Engineer: The target is a C2 domain-containing protein from Basidiobolus meristosporus CBS 931.73.

Target sequence: MTKCSLPLYLKMSAQVTVIEGRNLKNNDLFDKIDPIFKLYTGHGITSKEKTSAKKNDTNPVYNETFTLKYDNSHSELHVELLDREMMGLDTDKVGSTIVSLQEVASLGSVDRWYTLQNKHGKSVGEVHLLINIV

Starting binder: EEEGLSEEELLAKYKKTAKKIERYFNTYRKMGYSEDQAAMMIAKMYMEKAKNADKIIQRILDKGQVSSFIKKYMKKAVKKYKKENQ

Analyst: All structures and binding effects here are computed rather than measured.

Engineer: The first design is Y46I. In helix 2 of the binder, Tyr46 rests against target Phe30. What happens?

Analyst: Predicted binding is weaker. Ile46 still meets Phe30, but binder Ala53 and Ile57 lose it, so the shorter, branched side chain may seat that ring differently.

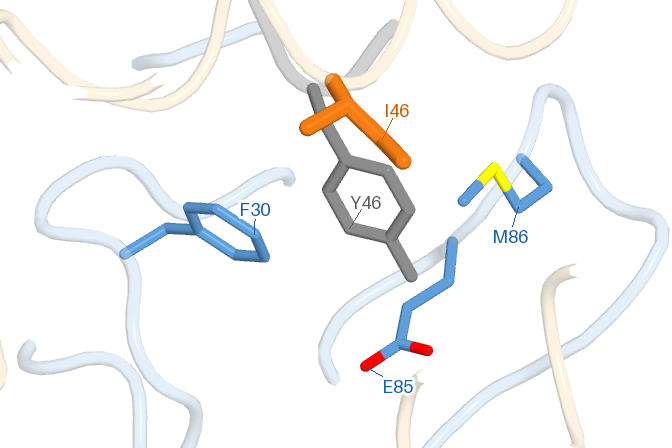
Y46I near target Phe30, Glu85 and Met86, with the old side chain gray, the new one orange and target residues blue. Each close-up shows one of several predicted models, with close polar atoms joined by dashes; only those that persist from model to model count as bonds in the text.

Engineer: What about I42F? Binder Ile42, also in helix 2, only grazes target Met86.

Analyst: The calculation disfavors it. Phe42 finds no stable partner, and binder Thr27 and Tyr28 lose target Leu89. The ring may be too bulky here.

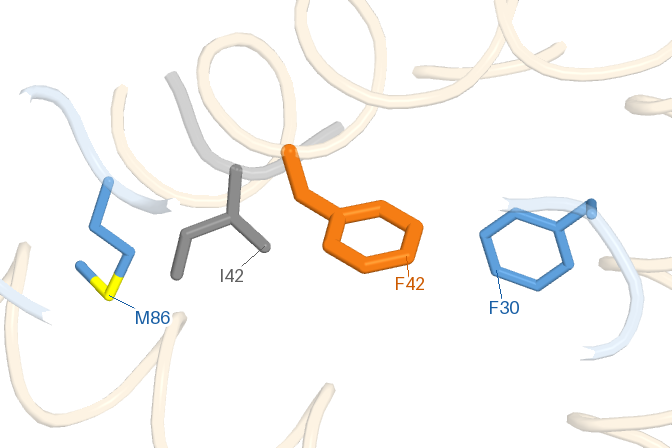
I42F with target Phe30 and Met86.

Engineer: Take K20A, M41F and K49L together. Binder Lys20, in helix 1, forms salt bridges with target Glu85, Asp90 and Asp92, and Met41 brushes Met86. Binder Lys49 lies against target Phe30, pairs with Asp34 and makes backbone hydrogen bonds with Asp31 and Lys32.

Analyst: The modelled interface deteriorates sharply, leaving no reliable pose. Removing positive charges that face an acidic surface is a plausible cause, though no single substitution can be blamed.

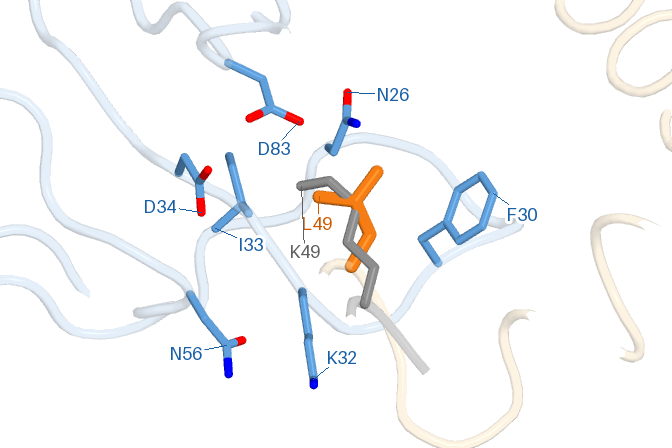
K49L among target residues including Phe30, Lys32 and Asp34.

Engineer: And A53L? Binder Ala53, in helix 3, sits against target Phe30.

Analyst: It is predicted to be severely damaging, and the binder's placement becomes uncertain. Leucine probably takes up room that Phe30 needs.

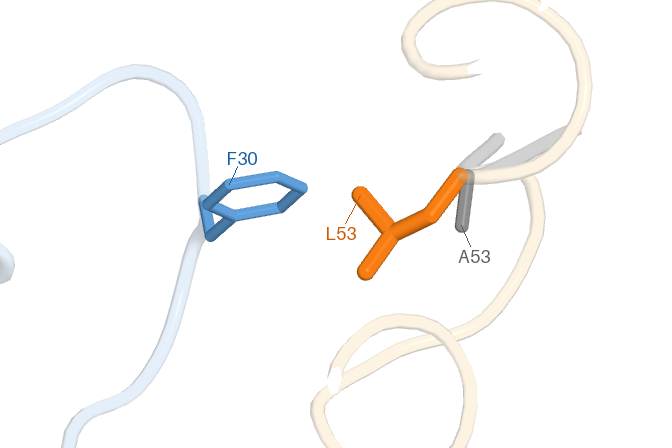
A53L beside target Phe30.

Engineer: How do E1I, K49I and A53G fare? Binder Glu1 makes backbone hydrogen bonds with target Asp28 and Leu29, close to Asp31. Lys49 and Ala53 both touch target Phe30, and Lys49 bridges to Asp34.

Analyst: Predicted binding is weaker, with no trustworthy pose. Isoleucine cannot form the salt bridge and glycine may loosen helix 3, but these effects are not separated.

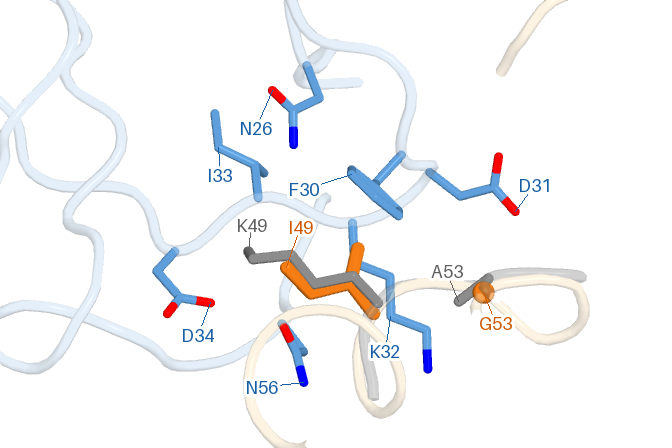
K49I and A53G, overlaid on the parent's pose, near target Phe30, Asp31 and Asp34.

Engineer: What does E48Q do? Binder Glu48, in helix 2, has a salt bridge to target Lys55.

Analyst: It is predicted to be tolerated, with essentially no change. Gln48 only skims target Lys32, Lys55 and Asn56, suggesting that the bridge contributes little. The parent stays.

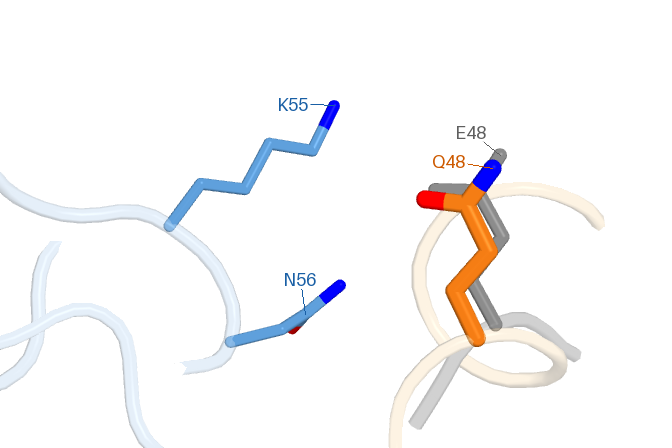
E48Q with target Lys55 and Asn56.

Engineer: Consider Y24L. In helix 1, binder Tyr24 hydrogen-bonds to target Glu85 and Asp90 and leans on Met86 and Asp90.

Analyst: This is disfavored by the calculation. Leu24 keeps Met86 but has no hydroxyl for the acids, and binder Tyr28 loses target Met86 and Leu89. Both tyrosine's ring and its polar tip probably help.

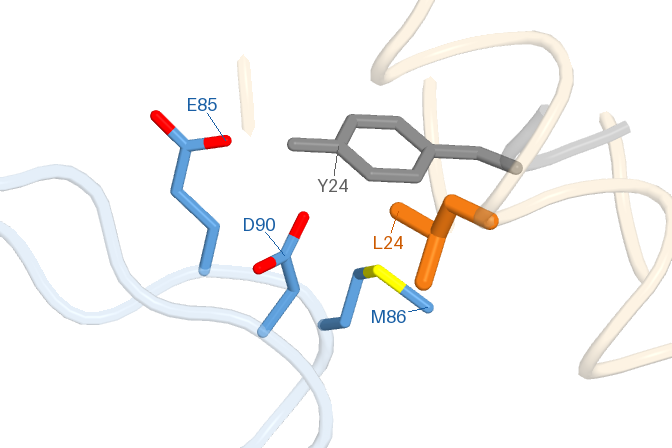
Y24L with target Glu85, Met86 and Asp90.

Engineer: Suppose Y24Q, I42V and K49W come together. Binder Tyr24 and Ile42 border target Met86, with Tyr24 bonded to Glu85 and Asp90, while Lys49 engages Phe30 through Lys32, and Asp34.

Analyst: Predicted binding is far weaker, and no dependable pose emerges. Losing the tyrosine ring, or replacing a slender cation with bulky tryptophan, could each contribute.

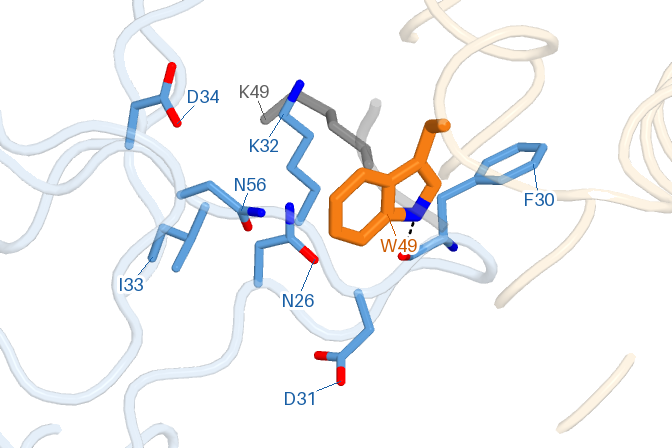
K49W among target residues including Phe30, Lys32 and Asp34.

Engineer: What of Y24R, M41F and Y46M? Binder Tyr24 bonds to target Glu85 and Asp90, Met41 lightly touches Met86, and Tyr46 meets Phe30.

Analyst: The modelled interface deteriorates. Arg24 forms a salt bridge with Glu85 but lacks the Asp90 contact, Met46 keeps Phe30, and Phe41 has no lasting partner. Binder Thr27 and Tyr28 lose target Leu89. The added charge apparently cannot offset the combined changes.

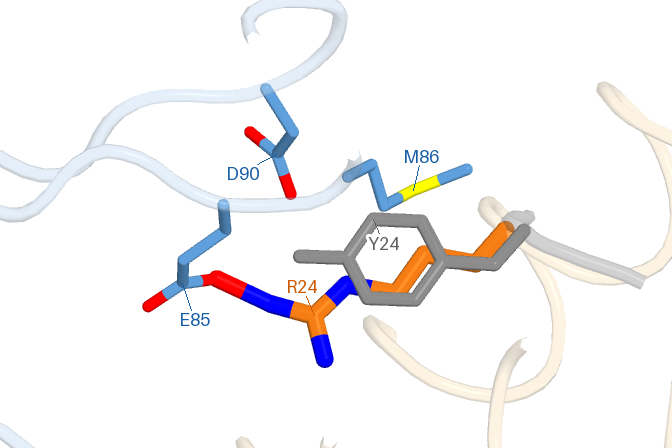
Y24R with target Glu85, Met86 and Asp90.

Engineer: How about I42V alone, at the binder position that grazes target Met86?

Analyst: Predicted binding is about the same, so the parent stays. Val42 makes no persistent contact. Target Leu89 loses binder Thr27 and Tyr28 here too, so that loss alone is unlikely to explain the result with phenylalanine.

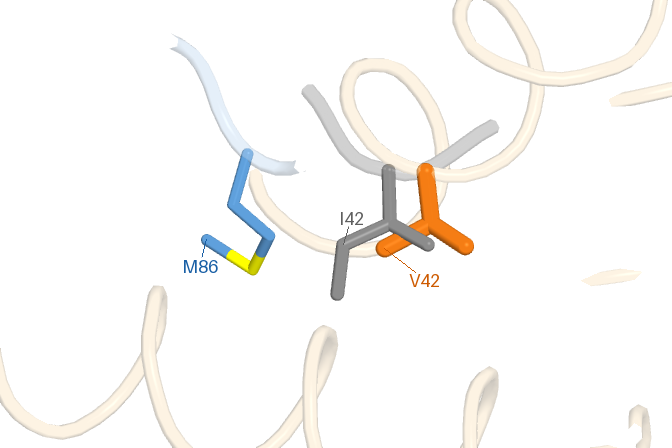
I42V beside target Met86.

Engineer: And E1A alone? Glu1, at the binder's N-terminus, bonds through its backbone to target Asp28 and Leu29, near Asp31.

Analyst: The calculation favors it, and this design becomes the parent. Ala1 holds no steady contact in this model, so the gain probably comes from removing a negative charge near Asp31.

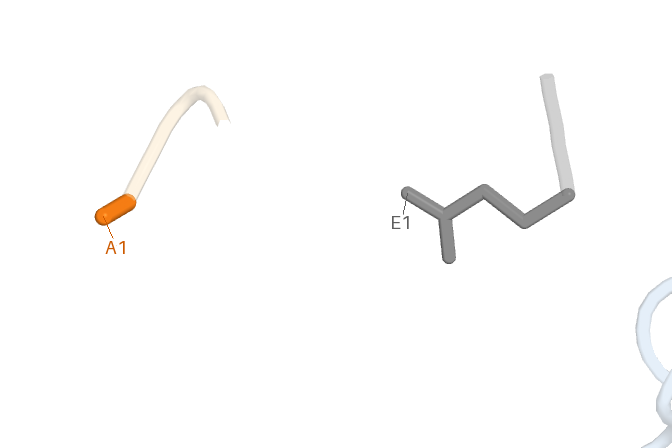
E1A, with the old binder overlaid on the new pose and no target residue near enough to draw.

Engineer: What happens with Y28F? Binder Tyr28, in helix 1, lies against target Met86 and Leu89.

Analyst: Predicted binding hardly changes, and the parent is kept. Phe28 retains both contacts and reaches target Met87. The hydroxyl seems dispensable on this nonpolar patch.

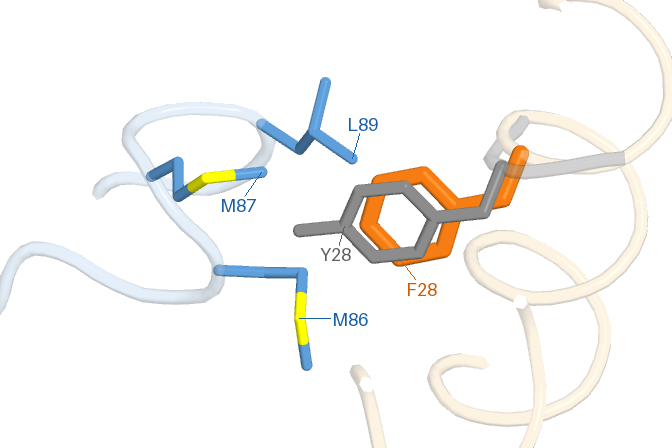
Y28F with target Met86, Met87 and Leu89.

Engineer: Take I42T, I56L and I60V. Binder Ile42 skims target Met86, while Ile56 and Ile60, in helix 3, cover Leu29 and Phe30.

Analyst: The combination is predicted to be very damaging. Leu56 keeps both partners, but Val60 loses Phe30 and scarcely reaches Leu29, and Thr42 has no stable contact. Thinner hydrophobic cover may be responsible, although polar threonine could also disturb the binder's own packing.

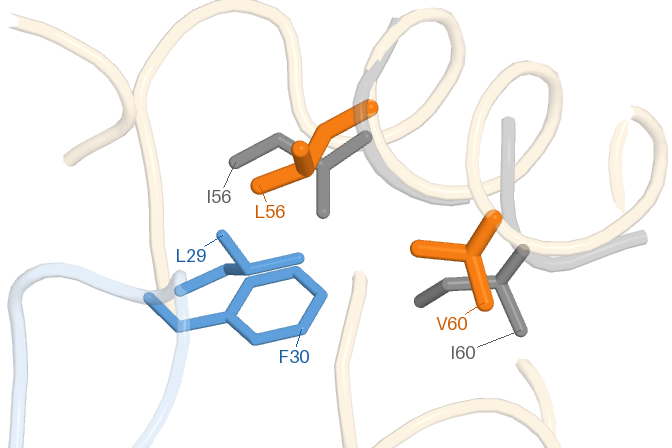
I56L and I60V with target Leu29 and Phe30.

Engineer: What about M45Y? Binder Met45, in helix 2, touches target Met86.

Analyst: The modelled interface improves, making this the parent. Tyr45 lies against both Glu85 and Met86, and binder Lys49 gains contacts with target Lys32 and Asn56, including a hydrogen bond to Asn56. The broad ring probably fills this space better.

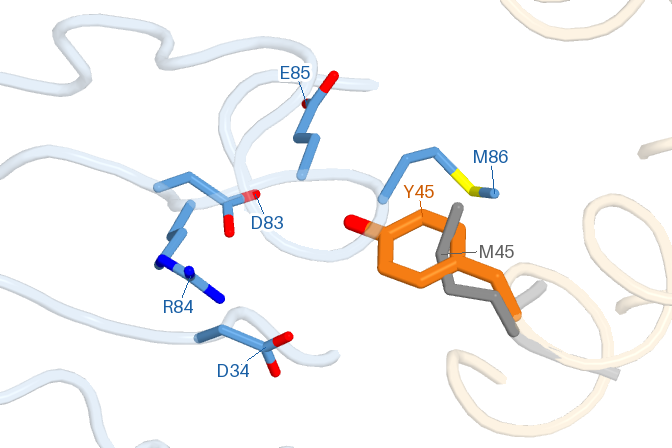
M45Y among target residues including Asp34, Glu85 and Met86.

Engineer: And A50S? Ala50, in the binder loop after helix 2, now rests on target Asp31.

Analyst: The calculation finds it neutral, so the parent stays. Ser50 hydrogen-bonds to the side chain and backbone of Asp31, but those bonds may only repay the cost of displacing water.

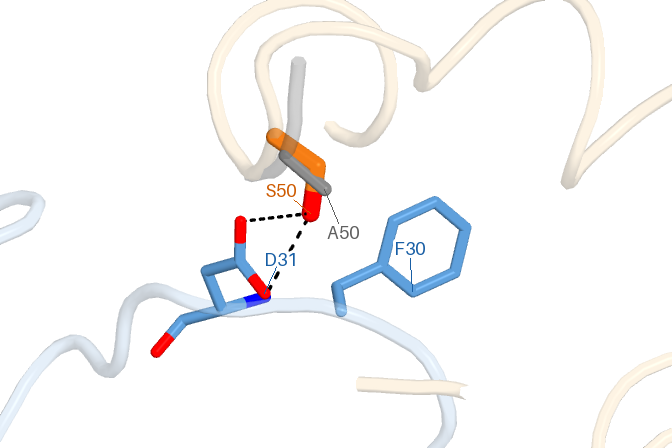
A50S with target Phe30 and Asp31.

Engineer: How do A1S, E48R and K49A fare? In this parent, binder Ala1 makes backbone bonds with target Leu29 and Phe30, and Glu48 pairs with Lys55. Lys49 contacts target Phe30, Asp31, Lys32, Asp34 and Asn56.

Analyst: Predicted binding is weaker. Ser1 bonds to target Asp28, Leu29 and Asp31, but Arg48 finds no partner and Ala49 touches only Lys32. Losing the lysine's network is a likely cause, though arginine near target Lys55 could also hurt.

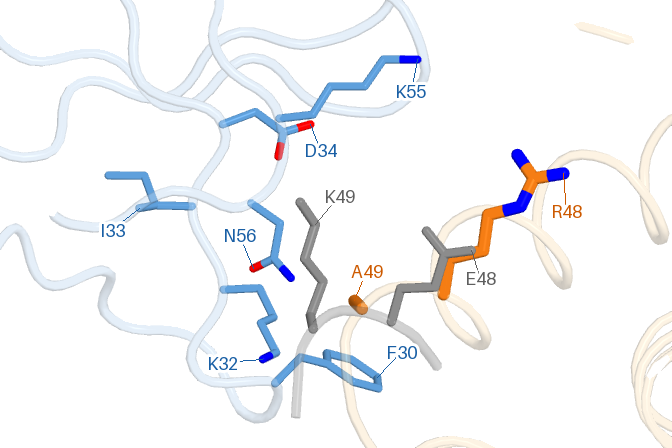
K49A and E48R with target residues including Lys32, Asp34, Lys55 and Asn56.

Engineer: What about Y28F, A50S and Y73K together? Binder Tyr28 touches target Met86 and Leu89, Ala50 touches Asp31, and Tyr73, in helix 4, has no regular target contact.

Analyst: This is predicted to be advantageous and becomes the parent. Phe28 adds target Met87 and Ser50 hydrogen-bonds to Asp31, while binder Met41 gains Met87 and Tyr46 gains Met86. Lys73 stays off the interface. Y28F and A50S were each neutral earlier and Y73K never appears alone, so the contacts leave the source of the gain unresolved.

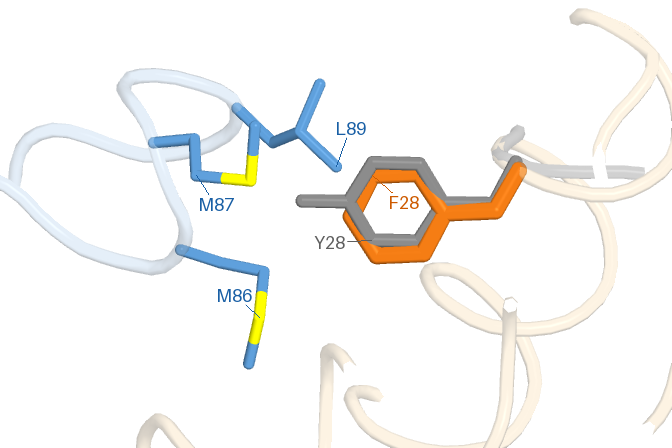
Y28F with target Met86, Met87 and Leu89.

Engineer: Which design is best overall?

Analyst: That last one, carrying E1A, Y28F, M45Y, A50S and Y73K. Its predicted binding is far stronger than the starting binder's, and its interface is modelled with confidence.

Final sequence: AEEGLSEEELLAKYKKTAKKIERYFNTFRKMGYSEDQAAMMIAKYYMEKSKNADKIIQRILDKGQVSSFIKKKMKKAVKKYKKENQ

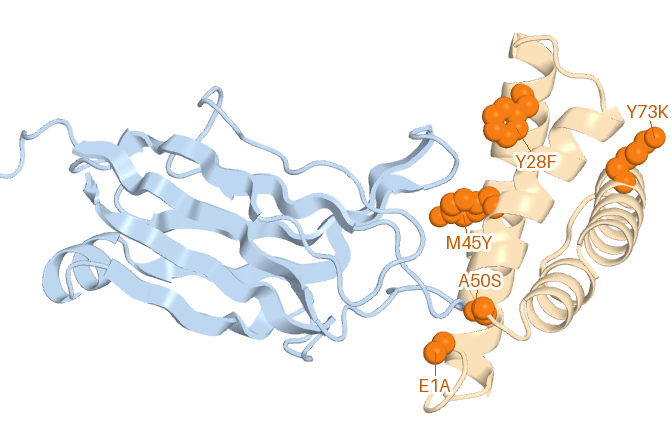
The final complex, with the target pale blue, the binder pale orange and side chains that differ from the start as orange spheres.

Engineer: So what does this target want from a binder?

Analyst: The predictions favor hydrophobic cover for two patches. Target Leu29 and Phe30 are enclosed by binder Tyr14, Tyr46, Ala53, Ile56, Ile57 and Ile60, with tyrosine preferred over isoleucine at 46 and a small side chain at 53. Target Met86, Met87 and Leu89 suit aromatic rings, with tyrosine at binder positions 24 and 45 and either tyrosine or phenylalanine at 28.

Around these patches, the models favor positive charges facing the target's acids: binder Lys20 and Arg23 toward Glu85, Asp90 and Asp92, and Lys49 toward Asp34. Every design replacing Lys49 fares worse, though always alongside other substitutions. Binder position 48 accepts glutamine, 42 valine and 50 serine. The calculations argue against an acidic side chain at binder position 1, extra bulk at 42 or 53, and giving up the tyrosine at 24.